Biochemist: A proline sits in a loop at this site on acyl-coenzyme A thioesterase 13 from Cucujiformia, and our binder is a nanobody.

Target: MSFGRTASQLNNYVKATKAFEKVLEKVTIISLEDGNCTAEMKVSKEHTNPLGGLHGGFSATLVDSISSFALVSHKNGAIPSVSVDIHITYLKGAKLDDEITIDARTIKTGKSLAFLEVLIKNKSTGELLVKGNHTKFFMHNI

Starting nanobody: QVQLVESGGGLVQAEGSLRLSCLVSGDITNVFSIGWYRQAPGKQREFVARIVNDVLDFYADSVRGRFTISKDNSKKTLYLQMGSLQPEDTAVYYCRLVKLQSYWGQGTQVTVSS

Folding the sequences together gives this model.
């Protein structure tokens, strides 16, 4: 057993879902606990832009979804929430067959807001490719 | 209107086990979460365990490894299997379902004697 229980549950979900998260079917969740989520993926053709690089929109989807998984694993974060903003800084590209890591962390939870950070790196070199910040609003009235 | 009815509480000796049930009048799929909370005398209600998005199980640190949450969608029932019970687990246990709003049960008393 190389993954924790909740990471295994999430891996099964993304492979089986019909919802938008199906685009993450080739992502492997490595850990999901205590407000943090780490994941890995090998860049496949469906993740590339027309020039063969990792698509910026797909990178933004990784920031959005992986940080949202991280948040629901936080003791204070399993409350329905919606995105307020997502800020993406694209620092370097990745290309077909590159392996990337996605590391999402819950930086802070307040009464109404959660602040999340995502780093996407080249797995073999450790080089930072994308930095994301994600602010979510808790819907306590639900 | 969704109604939740807890059962299975009672008096048990330390290191014992209990299984709580929560019968829900409506569907327990397509909800944000369903879970258990507890409130000991003189304390605030606290999170125990929940299932988020039908697939992800989370536990409070104080119960991890001792309690197991599960559900049976066809029976519309949520369960909490409680093992290795200690006097500190004494509380009223509440079932909660979160969809468009939160729905709470009336609670079931669990008393763990030393």
């Amino acid at each position: 057993m190389s993954f924790g229980r909740t990471a295994s549950q999430l891996n099964n979900y993304v492979k089986a879902t019909k919802a938008f998260e199906k685009v993450l079917e080739k992502v492997t969740i490595i850990s999901l606990e205590d407000g943090n989520c780490t994941a890995e993926m090998k860049v496949s053709k469906e993740h590339t832009n027309p020039l063969g690089g990792l698509h910026g929109g797909f990178s933004a989807t990784l920031v959005d979804s992986i940080s949202s998984f991280a948040l629901v694993s936080h003791k204070n974060g399993a409350i329905p929430s919606v995105s307020v903003d997502i800020h993406i800084t694209y620092l370097k590209g990745a290309k077909l067959d590159d392996e990337i890591t996605i590391d999402a962390r819950t930086i802070k939870t307040g009464k109404s807001l959660a602040f999340l950070e995502v780093l996407i790196k080249n797995k073999s070199t450790g080089e930072l490719l994308v930095k994301g910040n994600h602010t979510k609003f808790f819907m306590h009235n639900i | 209107q969704v109604q939740l009815v807890e059962s299975g509480g009672g008096l048990v000796q330390a290191e014992g086990s209990l299984r709580l049930s929560c019968l829900v009048s409506g569907d327990i799929t397509n909800v944000f979460s369903i879970g258990w909370y507890r409130q000991a005398p003189g304390k605030q209600r606290e999170f125990v365990a929940r299932i988020v998005n039908d697939v992800l199980d989370f536990y409070a640190d104080s119960v991890r490894g001792r309690f197991t949450i599960s559900k049976d969608n066809s029976k519309k029932t949520l369960y909490l299997q409680m093992g290795s019970l200690q006097p500190e687990d004494t509380a009223v246990y509440y079932c909660r379902l979160v969809k468009l709003q939160s729905y709470w049960g009336q609670g079931t008393q669990v008393t763990v004697s030393s």

How do they meet?

Structural biologist: All structures and binding effects here are computed and remain experimentally untested. Numbering runs sequentially along each chain. The binder's CDR1 residue F32 rests on the target's A78, I79 and P80 loop. CDR2 lies against target helices, with its D57 forming a salt bridge to R5 and hydrogen bonds to Q9. This design is our first reference.

Biochemist: Do F32Y, L56I, D57S and L100A together strengthen, weaken or preserve binding?

Structural biologist: They weaken it greatly, by this estimate. The edits touch F32's loop contact, L56's packing on target Q9 and L10, and D57's salt bridge. No reliable pose emerges, so the cause is unclear.

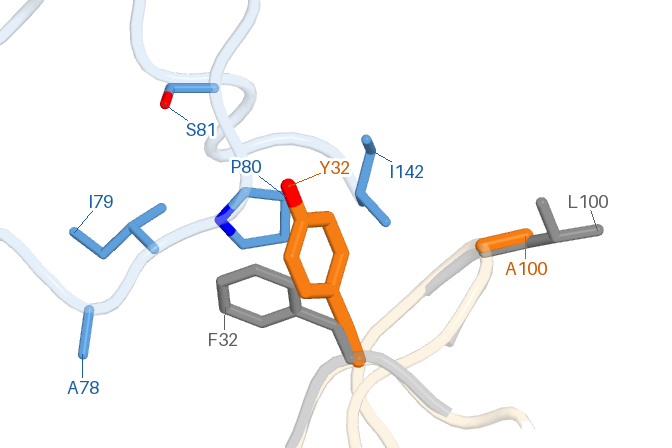
F32Y and L100A overlaid on the earlier pose near target A78, I79, P80 and I142, with old side chains gray, new ones orange and target residues blue. Each close-up shows one of several predicted models, with close polar atoms joined by dashes; the description keeps to bonds found in a majority of the models.

Biochemist: Would an N53R variant bind better or worse?

Structural biologist: Better, in the prediction. N53 in CDR2 has no steady contact, whereas arginine forms a salt bridge with target E21 and lies against F69 and V72. Its length and charge probably suit an acid beside a hydrophobic patch. The pose shifts, moving binder L56 off Q9 and L10 and onto V72. This becomes the reference.

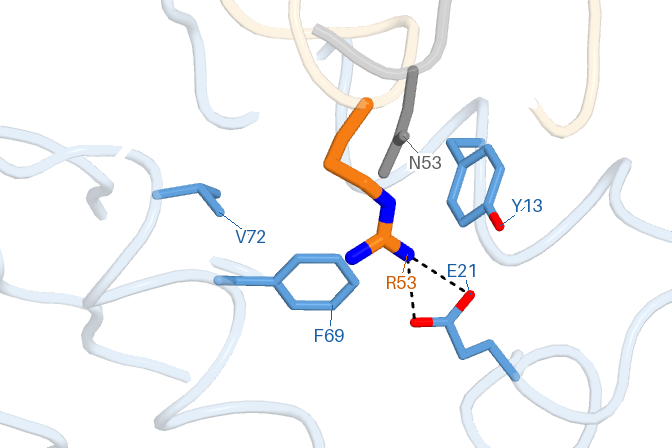
N53R with target Y13, E21, F69 and V72.

Biochemist: Verdict on F32L, V52I, D54N and L100R?

Structural biologist: Predicted to be very detrimental. In the reference, F32 and V52 both touch target A78, while D54 and L100 only graze the target. The variant has no dependable pose to show which edit matters.

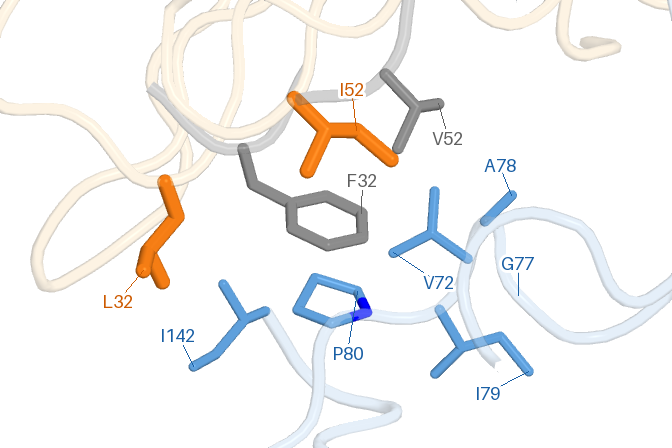
F32L and V52I near target V72, A78, I79 and P80.

Biochemist: What follows from D57T with Q101R?

Structural biologist: Decline, and a large one as modelled. Both positions make only marginal contact before and after. Elsewhere, binder F32 and R53 leave target V72, and binder R50 loses its hydrogen bond to the A78 backbone.

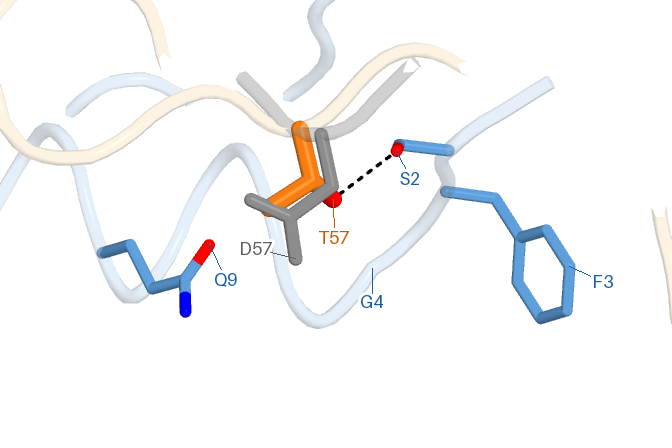
D57T near target S2, F3, G4 and Q9.

Biochemist: What is your estimate for V55I, L56Y, Y59L and S102V?

Structural biologist: Much weaker predicted binding. I55 trades target Q9 for Y13, and Y56 touches F69 and V72 where leucine touched L32, V72 and S73. The other two hardly engage. The pose shifts and binder F32 loses V72, A78 and I79, which may be the real cost.

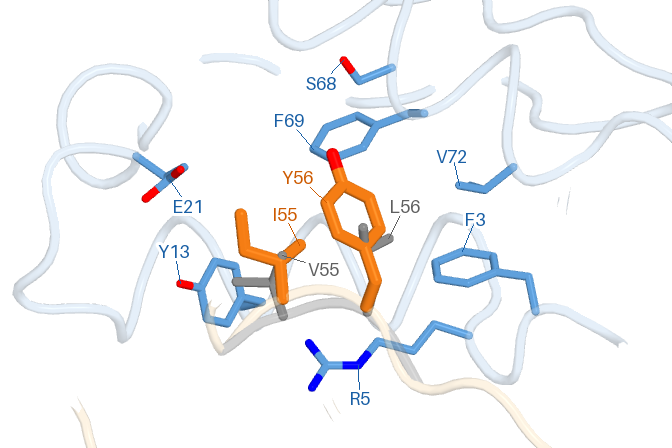
L56Y and V55I near target Y13, F69 and V72, with the old binder overlaid on the new pose.

Biochemist: Should I expect better or worse from F32L, L56F, D57T and L100R?

Structural biologist: Far worse, by prediction. Two hydrophobic contact residues, F32 and L56, change shape at once, but without a trustworthy pose I cannot separate the effects.

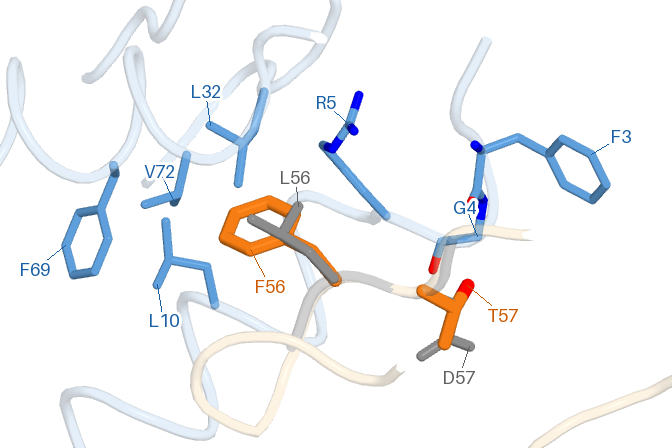
L56F and D57T overlaid on the earlier pose near target R5, L10, L32 and V72.

Biochemist: Your verdict on R53Y, D54Q, D57T and S102E?

Structural biologist: Detrimental, as computed. Y53 keeps target V72 but loses F69 and, being uncharged, the E21 salt bridge. Q54 and E102 find no steady partner. T57 gains hydrogen bonds to target Q9, apparently too little to compensate.

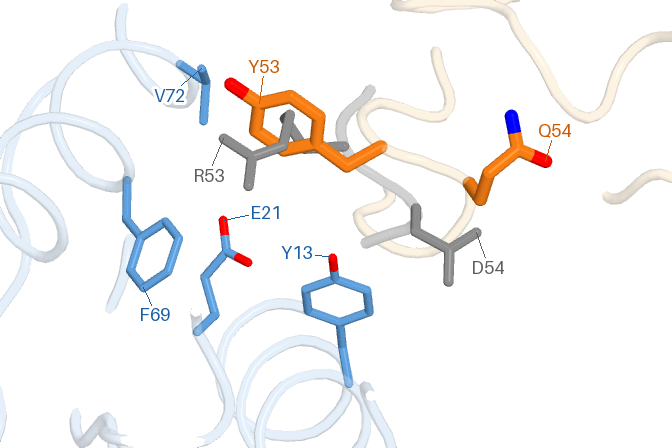
R53Y and D54Q with target Y13, E21, F69 and V72.

Biochemist: What is the consequence of D57T alone?

Structural biologist: A steep predicted decline. Aspartate only brushes target R5 in this reference, and threonine makes no steady contact. Binder R50 loses its bond to the A78 backbone and L56 leaves target S73, so the damage may be indirect.

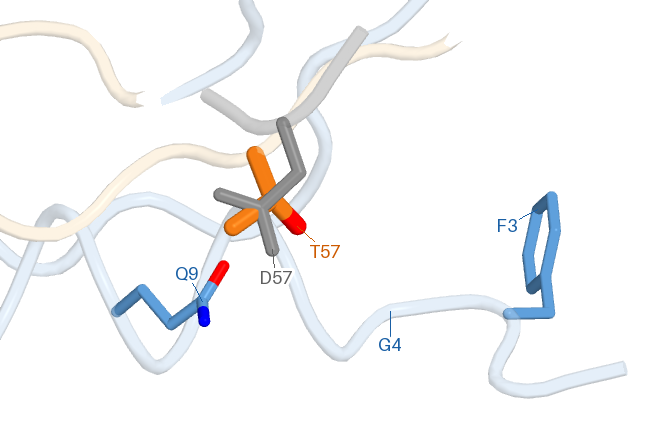
D57T near target F3, G4 and Q9.

Biochemist: Does D57E strengthen, weaken or preserve binding?

Structural biologist: It weakens it sharply, by this estimate. The longer acid gains hydrogen bonds with target T6 and Q9, while binder R53 slips off V72. These contacts do not explain so large a drop.

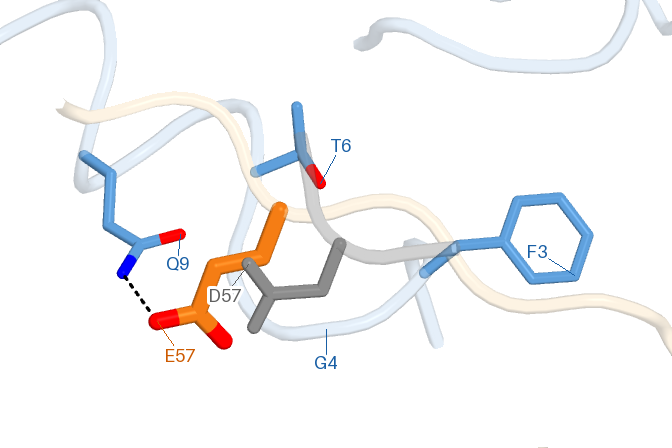
D57E with target F3, G4, T6 and Q9.

Biochemist: Is a variant with V52T, L56A, D57N and L100F worth ordering?

Structural biologist: It is expected to bind far worse, and no credible pose appears. Threonine adds polarity where V52 meets target A78, and alanine removes most of the side chain touching target L32, V72 and S73. Either could contribute.

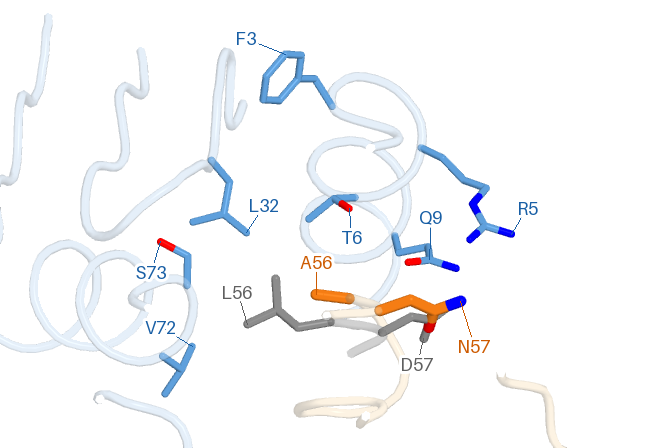
L56A and D57N near target R5, Q9, L32, V72 and S73.

Biochemist: Verdict on T29S, D57T, R96S and Q101R?

Structural biologist: Beneficial, in the model, and all four carry into the new reference. The pose shifts: T57 now hydrogen-bonds with target T6 and Q9, and binder S33 with the A78 backbone. S29, S96 and R101 have no steady contacts. Since D57T with Q101R fares badly, T29S, R96S or both seem to make the difference, perhaps by letting the binder settle differently.

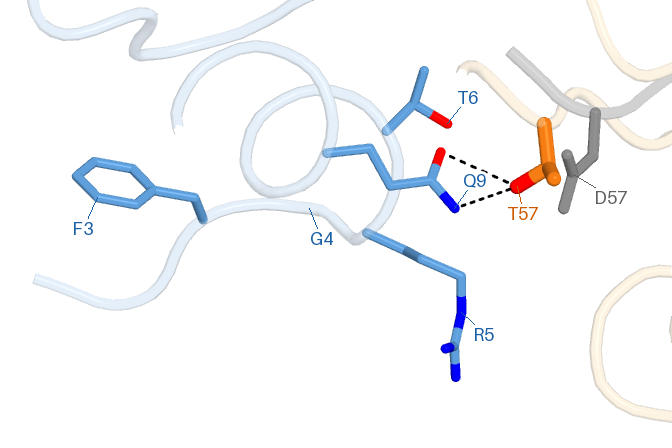
D57T with target R5, T6 and Q9.

Biochemist: A verdict on I28L, D54E, S96R and R101T?

Structural biologist: Decline, predicted to be large. L28 and E54 remain unengaged, R96 skims target A78 and I79, and T101 skims N141. Binder S33 stops packing against A78. Restoring the bulky CDR3 arginine may disturb that loop contact, but it is not isolated here.

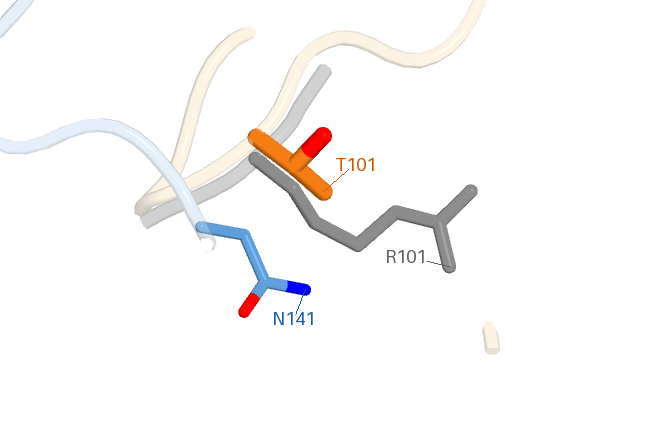
R101T near target N141.

Biochemist: How do you estimate F32Y by itself?

Structural biologist: It roughly preserves predicted binding. Tyrosine covers target A78, I79 and P80 just as phenylalanine does, so the hydroxyl seems to add little. The reference keeps F32.

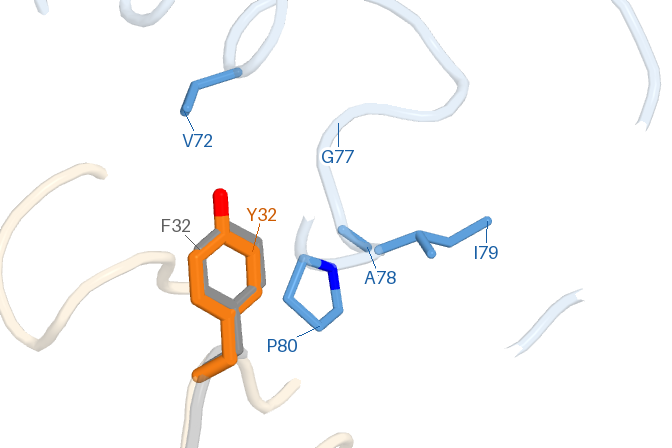
F32Y with target A78, I79 and P80.

Biochemist: Better or worse with R53K?

Structural biologist: Worse; modelled binding drops. Lysine keeps the charge but loses the salt bridge to target E21. Arginine's longer reach and broad guanidinium group probably matter.

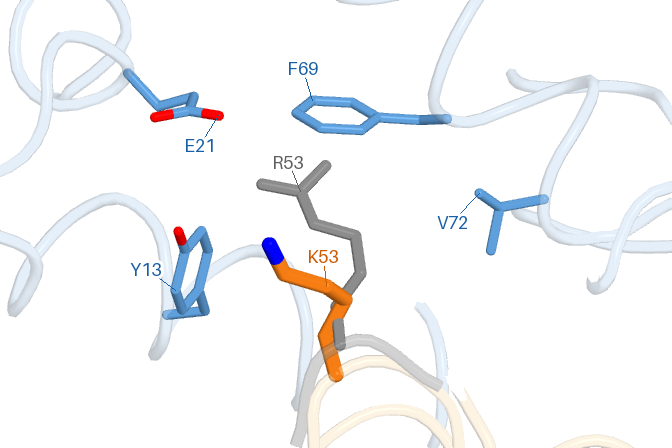
R53K near target Y13, E21, F69 and V72.

Biochemist: And the verdict on F32I?

Structural biologist: Strongly detrimental, by prediction, with no convincing pose. Given that tyrosine is tolerated, I infer that the target's A78 to P80 loop prefers a flat ring to a branched aliphatic side chain.

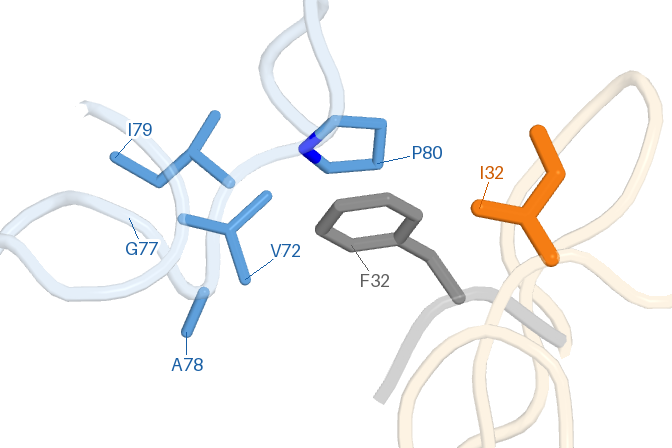
F32I near target V72, A78, I79 and P80.

Biochemist: What is the consequence of S33T with V98I?

Structural biologist: Improvement, as computed, making this the reference. T33 keeps serine's hydrogen bond to the target's A78 backbone. In CDR3, I98 settles against P80, which valine only grazes. Binder F32 regains target V72, and T57 gains hydrogen bonds to R5. The extra carbon at 98 plausibly fills a gap, though neither edit is isolated.

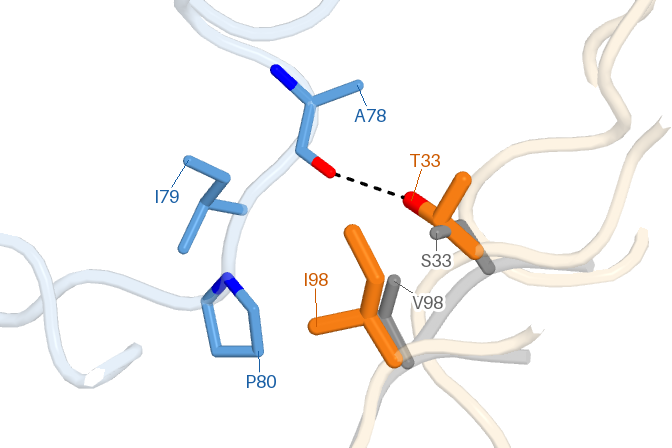
V98I and S33T with target A78, I79 and P80.

Biochemist: Which design is best overall?

Structural biologist: That one, carrying T29S, S33T, N53R, D57T, R96S, V98I and Q101R. It is predicted to bind far better than the start, with a confidently modelled interface.

Final nanobody: QVQLVESGGGLVQAEGSLRLSCLVSGDISNVFTIGWYRQAPGKQREFVARIVRDVLTFYADSVRGRFTISKDNSKKTLYLQMGSLQPEDTAVYYCSLIKLRSYWGQGTQVTVSS

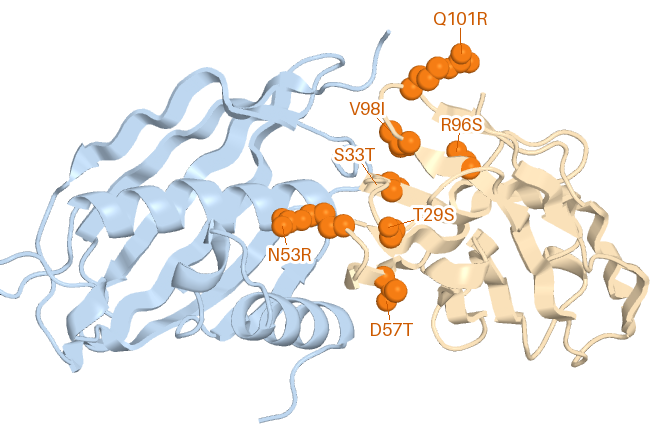
The final complex, with the target pale blue, the binder pale orange and side chains that differ from the start as orange spheres.

Biochemist: So what does this target want from a binder?

Structural biologist: The predictions favor an aromatic ring at binder position 32 over the target's A78 to P80 loop, supported by a small hydroxyl side chain at 33 and an aliphatic one at 98. They favor arginine at 53, which finally pairs with target E21 and hydrogen-bonds to Y13. Binder V52, L56 and F58 supply hydrophobic packing along the site, though none is varied alone. Threonine at 57 bonds to target R5 and Q9, but is favored only in designs that also carry serine at 29 and 96.

They argue against isoleucine at 32, lysine at 53, changing D57 on its own, and replacing several packing residues at once.